# Fitting a nanobody to a bacterial thioredoxin family protein

The surface this nanobody covers runs from a helix and its neighbouring loop across to a strand, and mixes hydrophobic side chains with charged ones. It belongs to a bacterial thioredoxin family protein. Nothing here is measured: every structure and every effect on binding is predicted.

Target sequence: MKFVELKSQEMLEELKKEGKYLLYFKTSTCNVCDVMQEKIKEKFEDIDLSMGLVQIETMPALRGQYLVFSGPTLLVFDGEKEIHRESRFIELDRLERVLDLWLS

Starting nanobody: QVQLVESGGGSVQAGGSLRLSCAASGSTSSIIAMGWFRQAPGKEREGVAALDVSDGSTYYANSVKGRFTVSLDNAKNTVYLQMNSLKPEDTALYYCAALARPDGDGGGSVYILYWGQGTQVTVSA

Predicted structure:
Amino acid sequence: MKFVELKSQEMLEELKKEGKYLLYFKTSTCNVCDVMQEKIKEKFEDIDLSMGLVQIETMPALRGQYLVFSGPTLLVFDGEKEIHRESRFIELDRLERVLDLWLS
Amino acid sequence: QVQLVESGGGSVQAGGSLRLSCAASGSTSSIIAMGWFRQAPGKEREGVAALDVSDGSTYYANSVKGRFTVSLDNAKNTVYLQMNSLKPEDTALYYCAALARPDGDGGGSVYILYWGQGTQVTVSA
Repeated sequence: MKFVELKSQEMLEELKKEGKYLLYFKTSTCNVCDVMQEKIKEKFEDIDLSMGLVQIETMPALRGQYLVFSGPTLLVFDGEKEIHRESRFIELDRLERVLDLWLS
Repeated sequence: QVQLVESGGGSVQAGGSLRLSCAASGSTSSIIAMGWFRQAPGKEREGVAALDVSDGSTYYANSVKGRFTVSLDNAKNTVYLQMNSLKPEDTALYYCAALARPDGDGGGSVYILYWGQGTQVTVSA
């Protein structure tokens, strides 16, 4: 899985052109967010998807755009459709099942 | 399950005002946030305004800040969007959305996003 730090709306629009992608929302002071991000990287190393990393402080308008009120928050997109959402205690085995069913 | 019904759309001249309503029904105690989205022809759906049900915090798109106000009537499970100083660029299909945490998952991480059918807003020059 390829991680892309999103620092602008333009970078988000480039990510969306991939058609299938993830978003991961975090705060700058969230150590749990960083640990979870590393676990996702390890578990999904071989998956050909991009995950946009959003620090909410850098792009605060995205909080309202995606209804993100807890960190961390992980979103899965198929084009314009949000197909999966998890917040706080993201379950990696569940995420694996979602991705496997979706990409099969 | 949550159902959302929007109302209050219509046609208005530039500079005018409209008030949209979104009534929630079903498992409304599971709702943790509500918001308004819009989609103009040939464009992606965009977030307009959102409200955190727990503390009343509000969030706005830059294009509507100062003109639009989102509010909640907890007794009626109804979210409103007051739209003032309307512009032709505000013409779109407006959707209500609700973010819910399903019953029976008392520490769960999965959230469900519910959508209404949409209500048309048309602003003429």

Numbering is sequential along each chain, with no antibody scheme applied. At the start, the binder's framework meets target Lys16, Gln65 and Leu67, its CDR1 and CDR2 loops gather around target Phe69, and its CDR3 loop follows the strand holding target Arg85 to Ser87. Each design is made from, and compared with, the running best, initially this starting nanobody.

## 1. Arg101 to Val and Ser109 to Asp

Is binding up, down or flat after Arg101 to Val and Ser109 to Asp? It is predicted to go far down.

In CDR3, Arg101 sits near the like-charged target Arg88, while Ser109 hydrogen bonds to target Glu86, Arg94 and the backbone of Ser87 and Phe89. The mutant has no reliable bound structure. Asp may repel Glu86, but either mutation could be responsible.

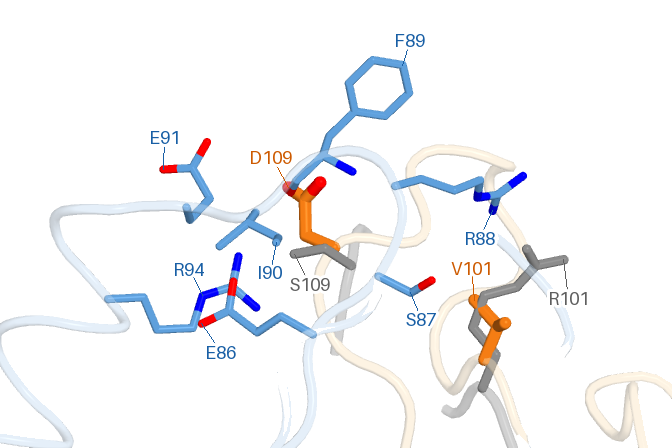
Ser109 to Asp and Arg101 to Val near target Glu86, Arg88 and Arg94, with old side chains gray, new ones orange and target residues blue. These views use one predicted model apiece and draw its polar contacts as dashes; the text goes by what most predictions agree on, which may be fewer bonds.

## 2. Tyr59 to Lys

Does Tyr59 to Lys favour binding or disfavour it? It strongly disfavours predicted binding.

Tyr59, in CDR2, rests against target Arg63 and Phe69. With Lys, the binder cannot be placed with confidence, plausibly because a ring is lost and a positive charge arrives beside Arg63.

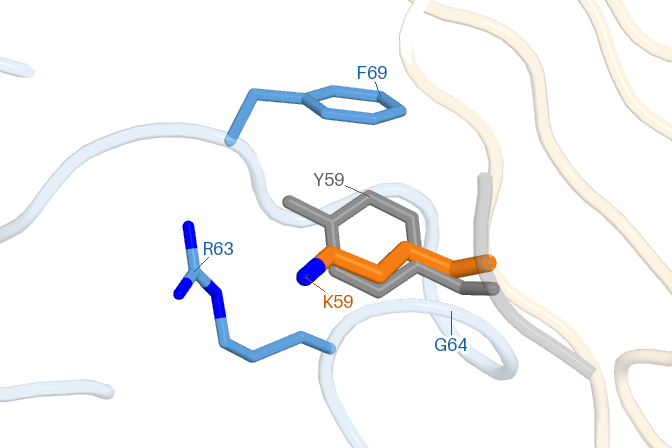
Tyr59 to Lys beside target Arg63, Gly64 and Phe69.

## 3. Tyr59 to His

Is binding lower or higher after Tyr59 to His? Neither: the prediction is essentially the same.

His keeps the packing against target Arg63 and Phe69. Set beside the Lys result, this suggests that a flat, largely uncharged ring suits the spot. The running best retains Tyr.

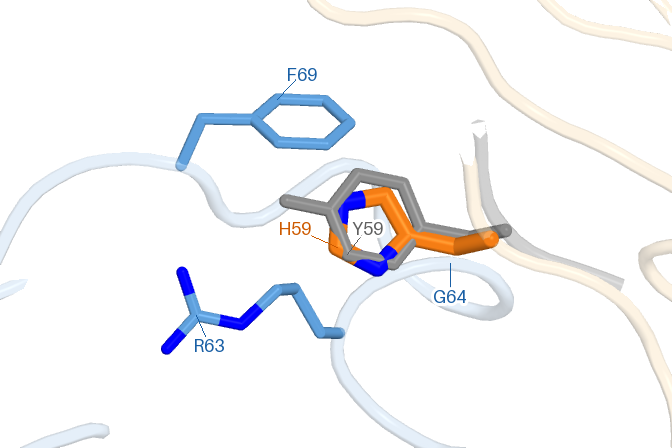
Tyr59 to His beside target Arg63, Gly64 and Phe69.

## 4. Asp52 to Leu and Val110 to Asp

Do Asp52 to Leu and Val110 to Asp make a better, worse or equivalent binder? A far worse one, as modelled.

Asp52 in CDR2 lies against target Phe69, and Val110 in CDR3 against target Glu86 and Arg94. No convincing complex emerges afterwards. A new acid beside Glu86 is a possible cause, though the mutations are not tested apart.

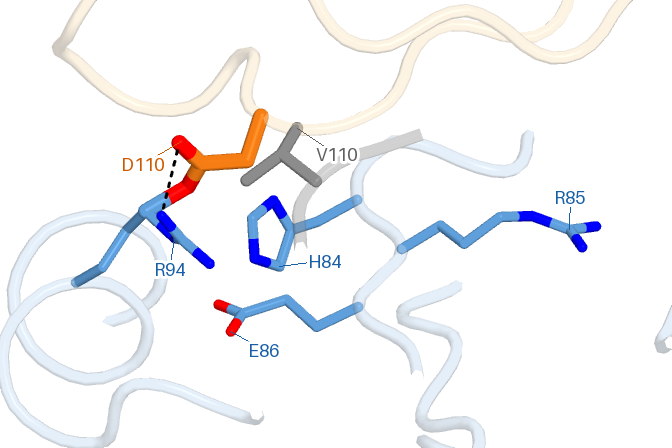
Val110 to Asp near target Glu86 and Arg94.

## 5. Arg101 to Pro and Leu113 to Asp

Would Arg101 to Pro and Leu113 to Asp be worth keeping? No, predicted binding declines steeply.

Arg101 neighbours target Arg88, and Leu113, also in CDR3, only grazes target Leu67, Glu82 and Arg85. The mutant's placement is uncertain. Pro might distort the loop, and Asp might sit badly near Glu82.

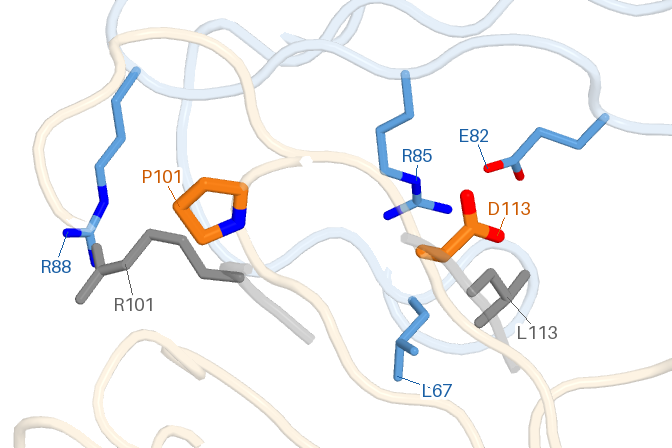
Leu113 to Asp and Arg101 to Pro with target Leu67, Glu82, Arg85 and Arg88.

## 6. Ser109 to Asn

Is binding tighter or looser after Ser109 to Asn? Neither, really, according to the prediction.

Asn gives up the hydrogen bonds to target Glu86 and Arg94, keeps those to the backbone of Ser87 and Phe89, and leans on Phe89. Either the new packing compensates or the lost bonds matter little. Ser stays in the running best.

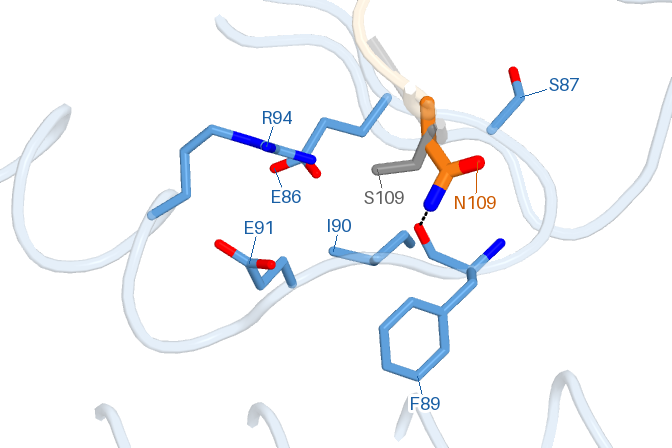
Ser109 to Asn among target Glu86, Ser87, Phe89 and Arg94.

## 7. Leu99 to Asp

Does binding go up, go down or stay flat with Leu99 to Asp? Computed binding goes sharply down.

Leu99, in CDR3, packs against target Arg85. Asp might seem a natural partner for arginine, yet no dependable bound arrangement results. The position probably needs hydrophobic packing more than an opposite charge.

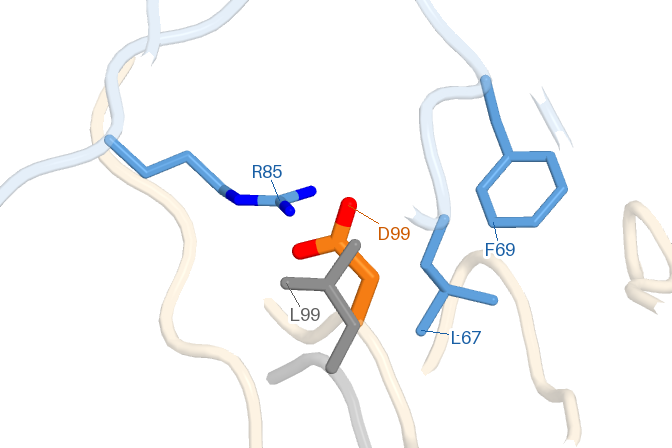
Leu99 to Asp near target Leu67, Phe69 and Arg85.

## 8. Leu99 to Trp and Leu113 to Tyr

Do Leu99 to Trp and Leu113 to Tyr favour binding or disfavour it? They are predicted to disfavour it heavily.

Both leucines lie by target Arg85, Leu99 the more snugly. With aromatic replacements, the binder finds no clear seat. The rings may be too bulky, although one alone could account for the loss.

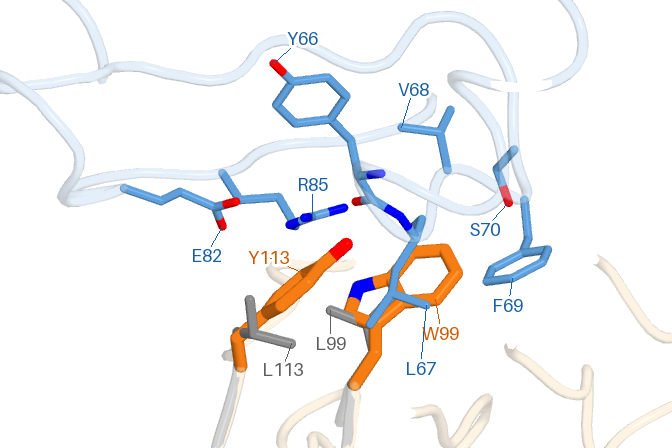
Leu99 to Trp and Leu113 to Tyr, laid onto the earlier design's pose, near target Leu67, Phe69 and Arg85.

## 9. Ala97 to Lys and Ser109 to Arg

Is binding lower or higher after Ala97 to Lys and Ser109 to Arg? Much lower, in the prediction.

Ala97, at the base of CDR3, just brushes target Leu67, and Ser109 bonds to target Glu86 and Arg94. The new contacts cannot be assigned reliably. Lys may crowd the hydrophobic Leu67, or Arg may repel Arg94.

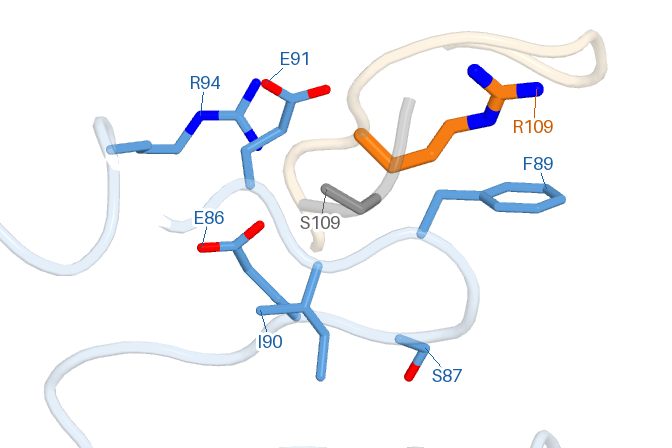
Ser109 to Arg, laid onto the earlier design's pose, near target Glu86, Glu91 and Arg94.

## 10. Leu113 to Pro

Is the binder better, worse or equivalent with Leu113 to Pro? It is expected to be far worse.

Leu113's faint contacts with target Leu67, Glu82 and Arg85 do not explain why the mutant lacks a credible complex. Pro restricts the backbone, so a change in CDR3's shape is one possibility.

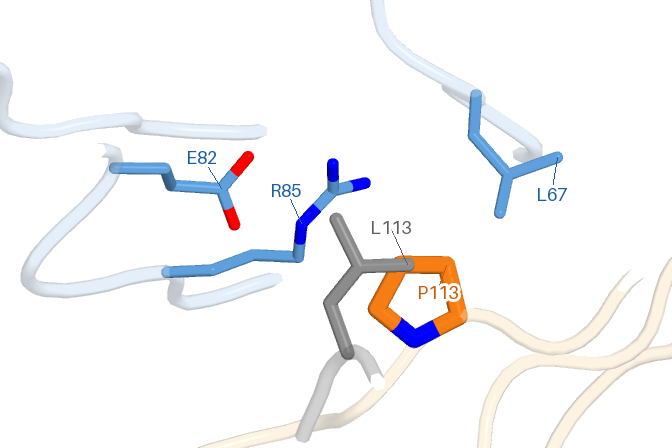
Leu113 to Pro beside target Leu67, Glu82 and Arg85.

## 11. Tyr111 to His and Leu113 to Pro

Are Tyr111 to His and Leu113 to Pro worth adopting? No, modelled binding falls a long way.

Tyr111, in CDR3, pairs its backbone with target Arg85 and packs against Arg85 and Ser87. The mutant has no trustworthy bound structure. Since Pro113 alone does similar damage, this says little about His.

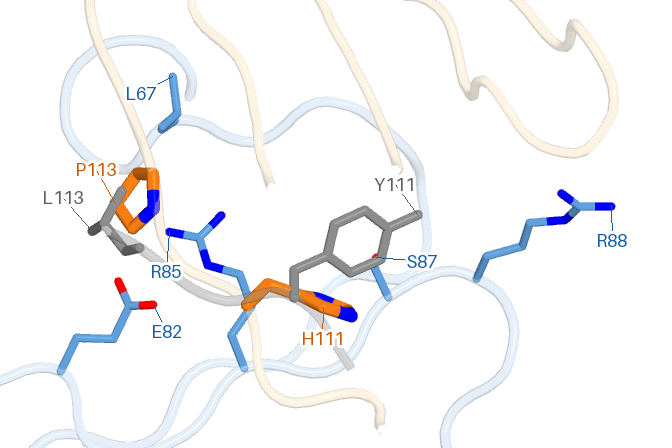
Tyr111 to His and Leu113 to Pro near target Leu67, Arg85 and Ser87.

## 12. Ala33 to Thr and Val110 to Glu

Does binding tighten or loosen after Ala33 to Thr and Val110 to Glu? It is predicted to loosen greatly.

Ala33 in CDR1 touches target Phe69, and Val110 rests on target Glu86 and Arg94. How the mutant would sit is unresolved. As in design 4, an acid at 110 accompanies a large loss, but Thr could also crowd Phe69.

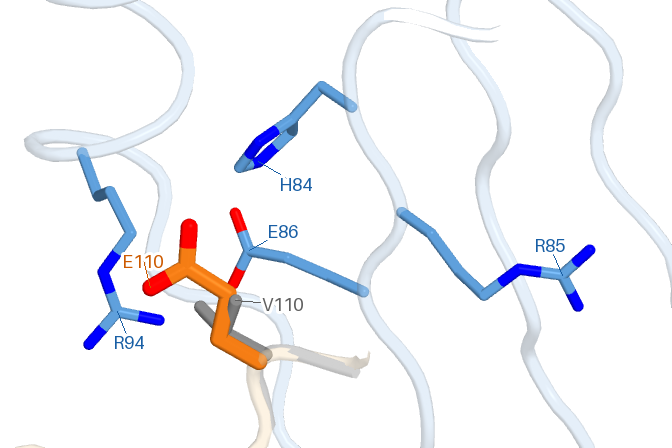
Val110 to Glu, laid onto the earlier design's pose, near target Glu86 and Arg94.

## 13. Leu113 to Ser

Up, down or flat: where does Leu113 to Ser take binding? Far down, as computed.

Leu113's light touch on target Leu67, Glu82 and Arg85 again explains little, and the mutant cannot be positioned reliably. Because Ser fares poorly too, proline's rigidity is unlikely to be the whole story. Leucine's hydrophobic bulk may support CDR3 itself.

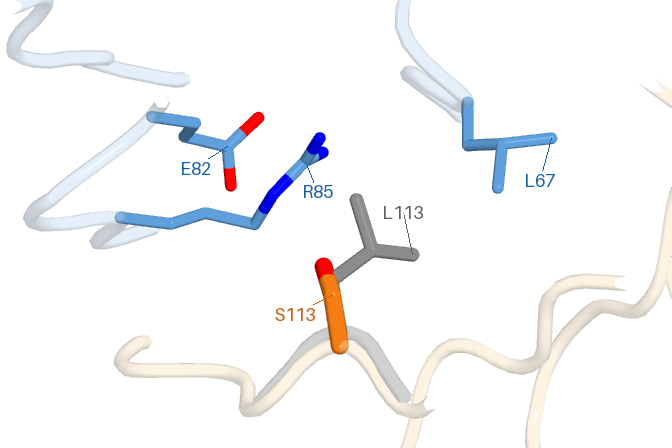
Leu113 to Ser, laid onto the earlier design's pose, beside target Leu67, Glu82 and Arg85.

## 14. Ser109 to Gly

Does Ser109 to Gly favour or disfavour binding? It favours predicted binding, and this design becomes the running best.

Gly keeps the backbone pairing with target Ser87 while losing the hydrogen bonds to Glu86, Arg94 and Phe89. Lost contacts do not explain a gain. Perhaps glycine's flexibility lets the backbone settle more comfortably along the target strand.

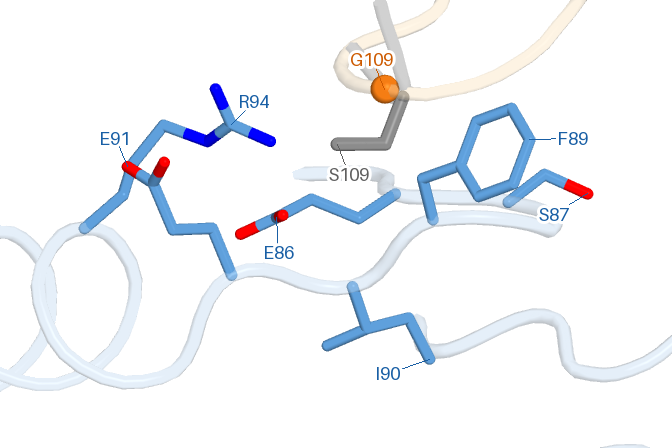
Ser109 to Gly among target Glu86, Ser87, Phe89 and Arg94.

## 15. Ala33 to Gly and Tyr111 to Glu

Is binding lower or higher with Ala33 to Gly and Tyr111 to Glu? Higher, by prediction, so both join Gly109 in the running best.

Gly33 nearly loses touch with target Phe69. Glu111 keeps the backbone pairing and packing with target Arg85, adding a salt bridge to it and a hydrogen bond to Ser87. Elsewhere, binder Leu99 gains packing on Phe69, while binder Arg101 packs against target Arg88 and binder Asp105 makes a backbone hydrogen bond to it. The salt bridge is an attractive explanation, but neither mutation is isolated.

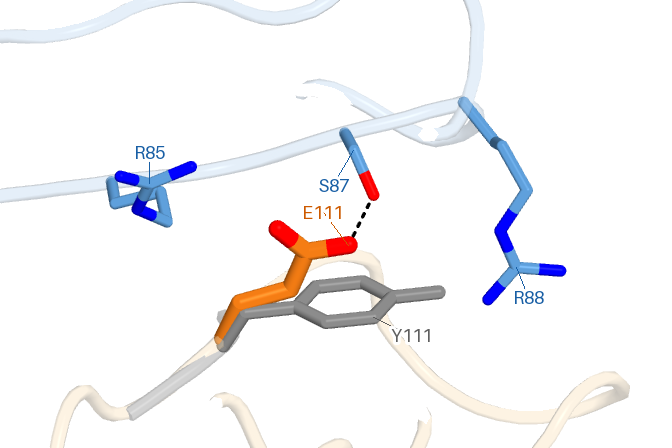
Tyr111 to Glu with target Arg85, Ser87 and Arg88.

## 16. Leu99 to Gly and Glu111 to Tyr

Do Leu99 to Gly and Glu111 to Tyr give a better, worse or equivalent binder? The predicted binder is far worse.

Leu99's packing on target Leu67, Phe69 and Arg85 disappears. Tyr111 hydrogen bonds to Arg85 and the Leu67 backbone but forfeits the salt bridge. Binder Leu113 gains packing on Leu67 and Arg85, yet binder Tyr59 leaves Phe69, and the packing and hydrogen bond at target Arg88 go. Either mutation may drive this rearrangement.

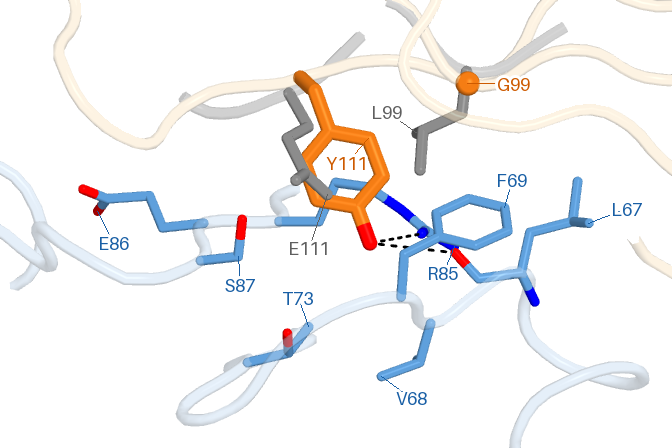
Glu111 to Tyr and Leu99 to Gly near target Leu67, Phe69, Arg85 and Ser87.

## 17. Ala50 to Val and Val110 to Ile

Would Ala50 to Val and Val110 to Ile be worth keeping? Not especially: predicted binding barely changes, and the running best stands.

In CDR2, Val50 packs against target Gly64, Leu67 and Phe69, which Ala scarcely reaches. Ile110 rests on target Glu86 and Arg94 as Val does. Binder Gly108 gains a backbone hydrogen bond to target Arg88, and binder Leu113 settles against Leu67. Extra contact need not bring improvement.

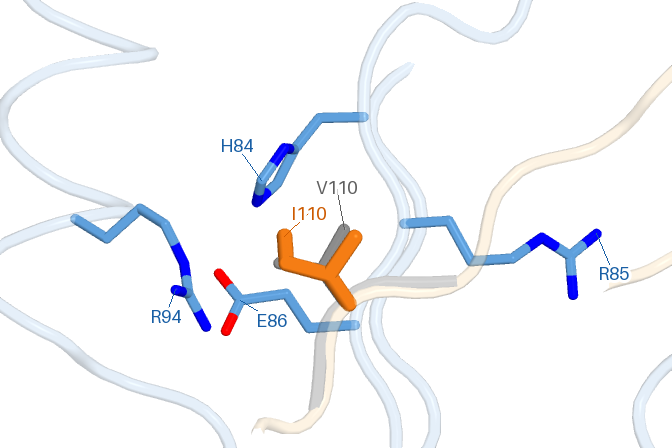
Val110 to Ile near target Glu86 and Arg94.

## 18. Gly109 to Arg

Is binding tighter or looser after Gly109 to Arg? Looser, as modelled, so Gly stays.

In the running best, Gly109 pairs with the backbone of both target Ser87 and Phe89. Arg keeps the Ser87 pairing and gains a salt bridge to target Glu91, but loses the Phe89 bond. Backbone fit seems to matter more here than charge pairing.

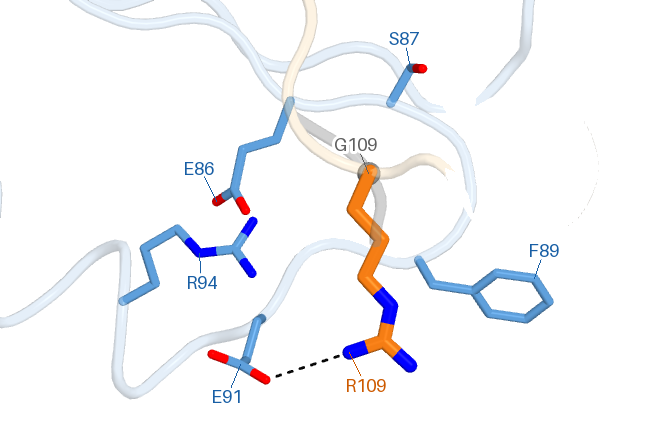
Gly109 to Arg among target Ser87, Phe89, Glu91 and Arg94.

## What this target wants from a binder

The overall best is design 15, carrying Ala33 to Gly, Ser109 to Gly and Tyr111 to Glu. It is predicted to bind far better than the start, with a confidently modelled interface.

Final nanobody: QVQLVESGGGSVQAGGSLRLSCAASGSTSSIIGMGWFRQAPGKEREGVAALDVSDGSTYYANSVKGRFTVSLDNAKNTVYLQMNSLKPEDTALYYCAALARPDGDGGGGVEILYWGQGTQVTVSA

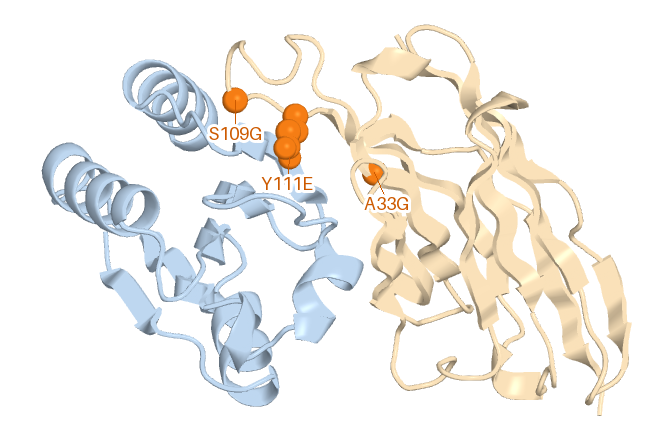
The whole final complex, with the target pale blue, the binder pale orange and side chains that differ from the start as orange spheres.

The predictions favour a CDR3 whose backbone pairs with target Arg85, Ser87 and Phe89 through binder positions 109 and 111. Gly does best among the residues tried at 109. Glu111 complements Arg85, although its gain is seen only together with Gly33. Between them, at 110, Val or Ile fits against target Glu86 and Arg94.

Around target Leu67, Phe69 and Arg85, the predictions favour Leu at binder positions 99 and 113, even though 113 makes little direct contact. At binder position 59, they favour a Tyr or His ring against target Arg63 and Phe69. Framework Phe37, Glu44 and Gly47 meet target Leu67, Lys16 and Gln65 respectively, but their importance is untested.

Single mutations predicted to weaken binding are Lys at 59, Asp at 99, Arg at 109, and Pro or Ser at 113. Acids at 110, Gly at 99 and large aromatics at 99 and 113 also look unfavourable, though that evidence comes only from paired mutations.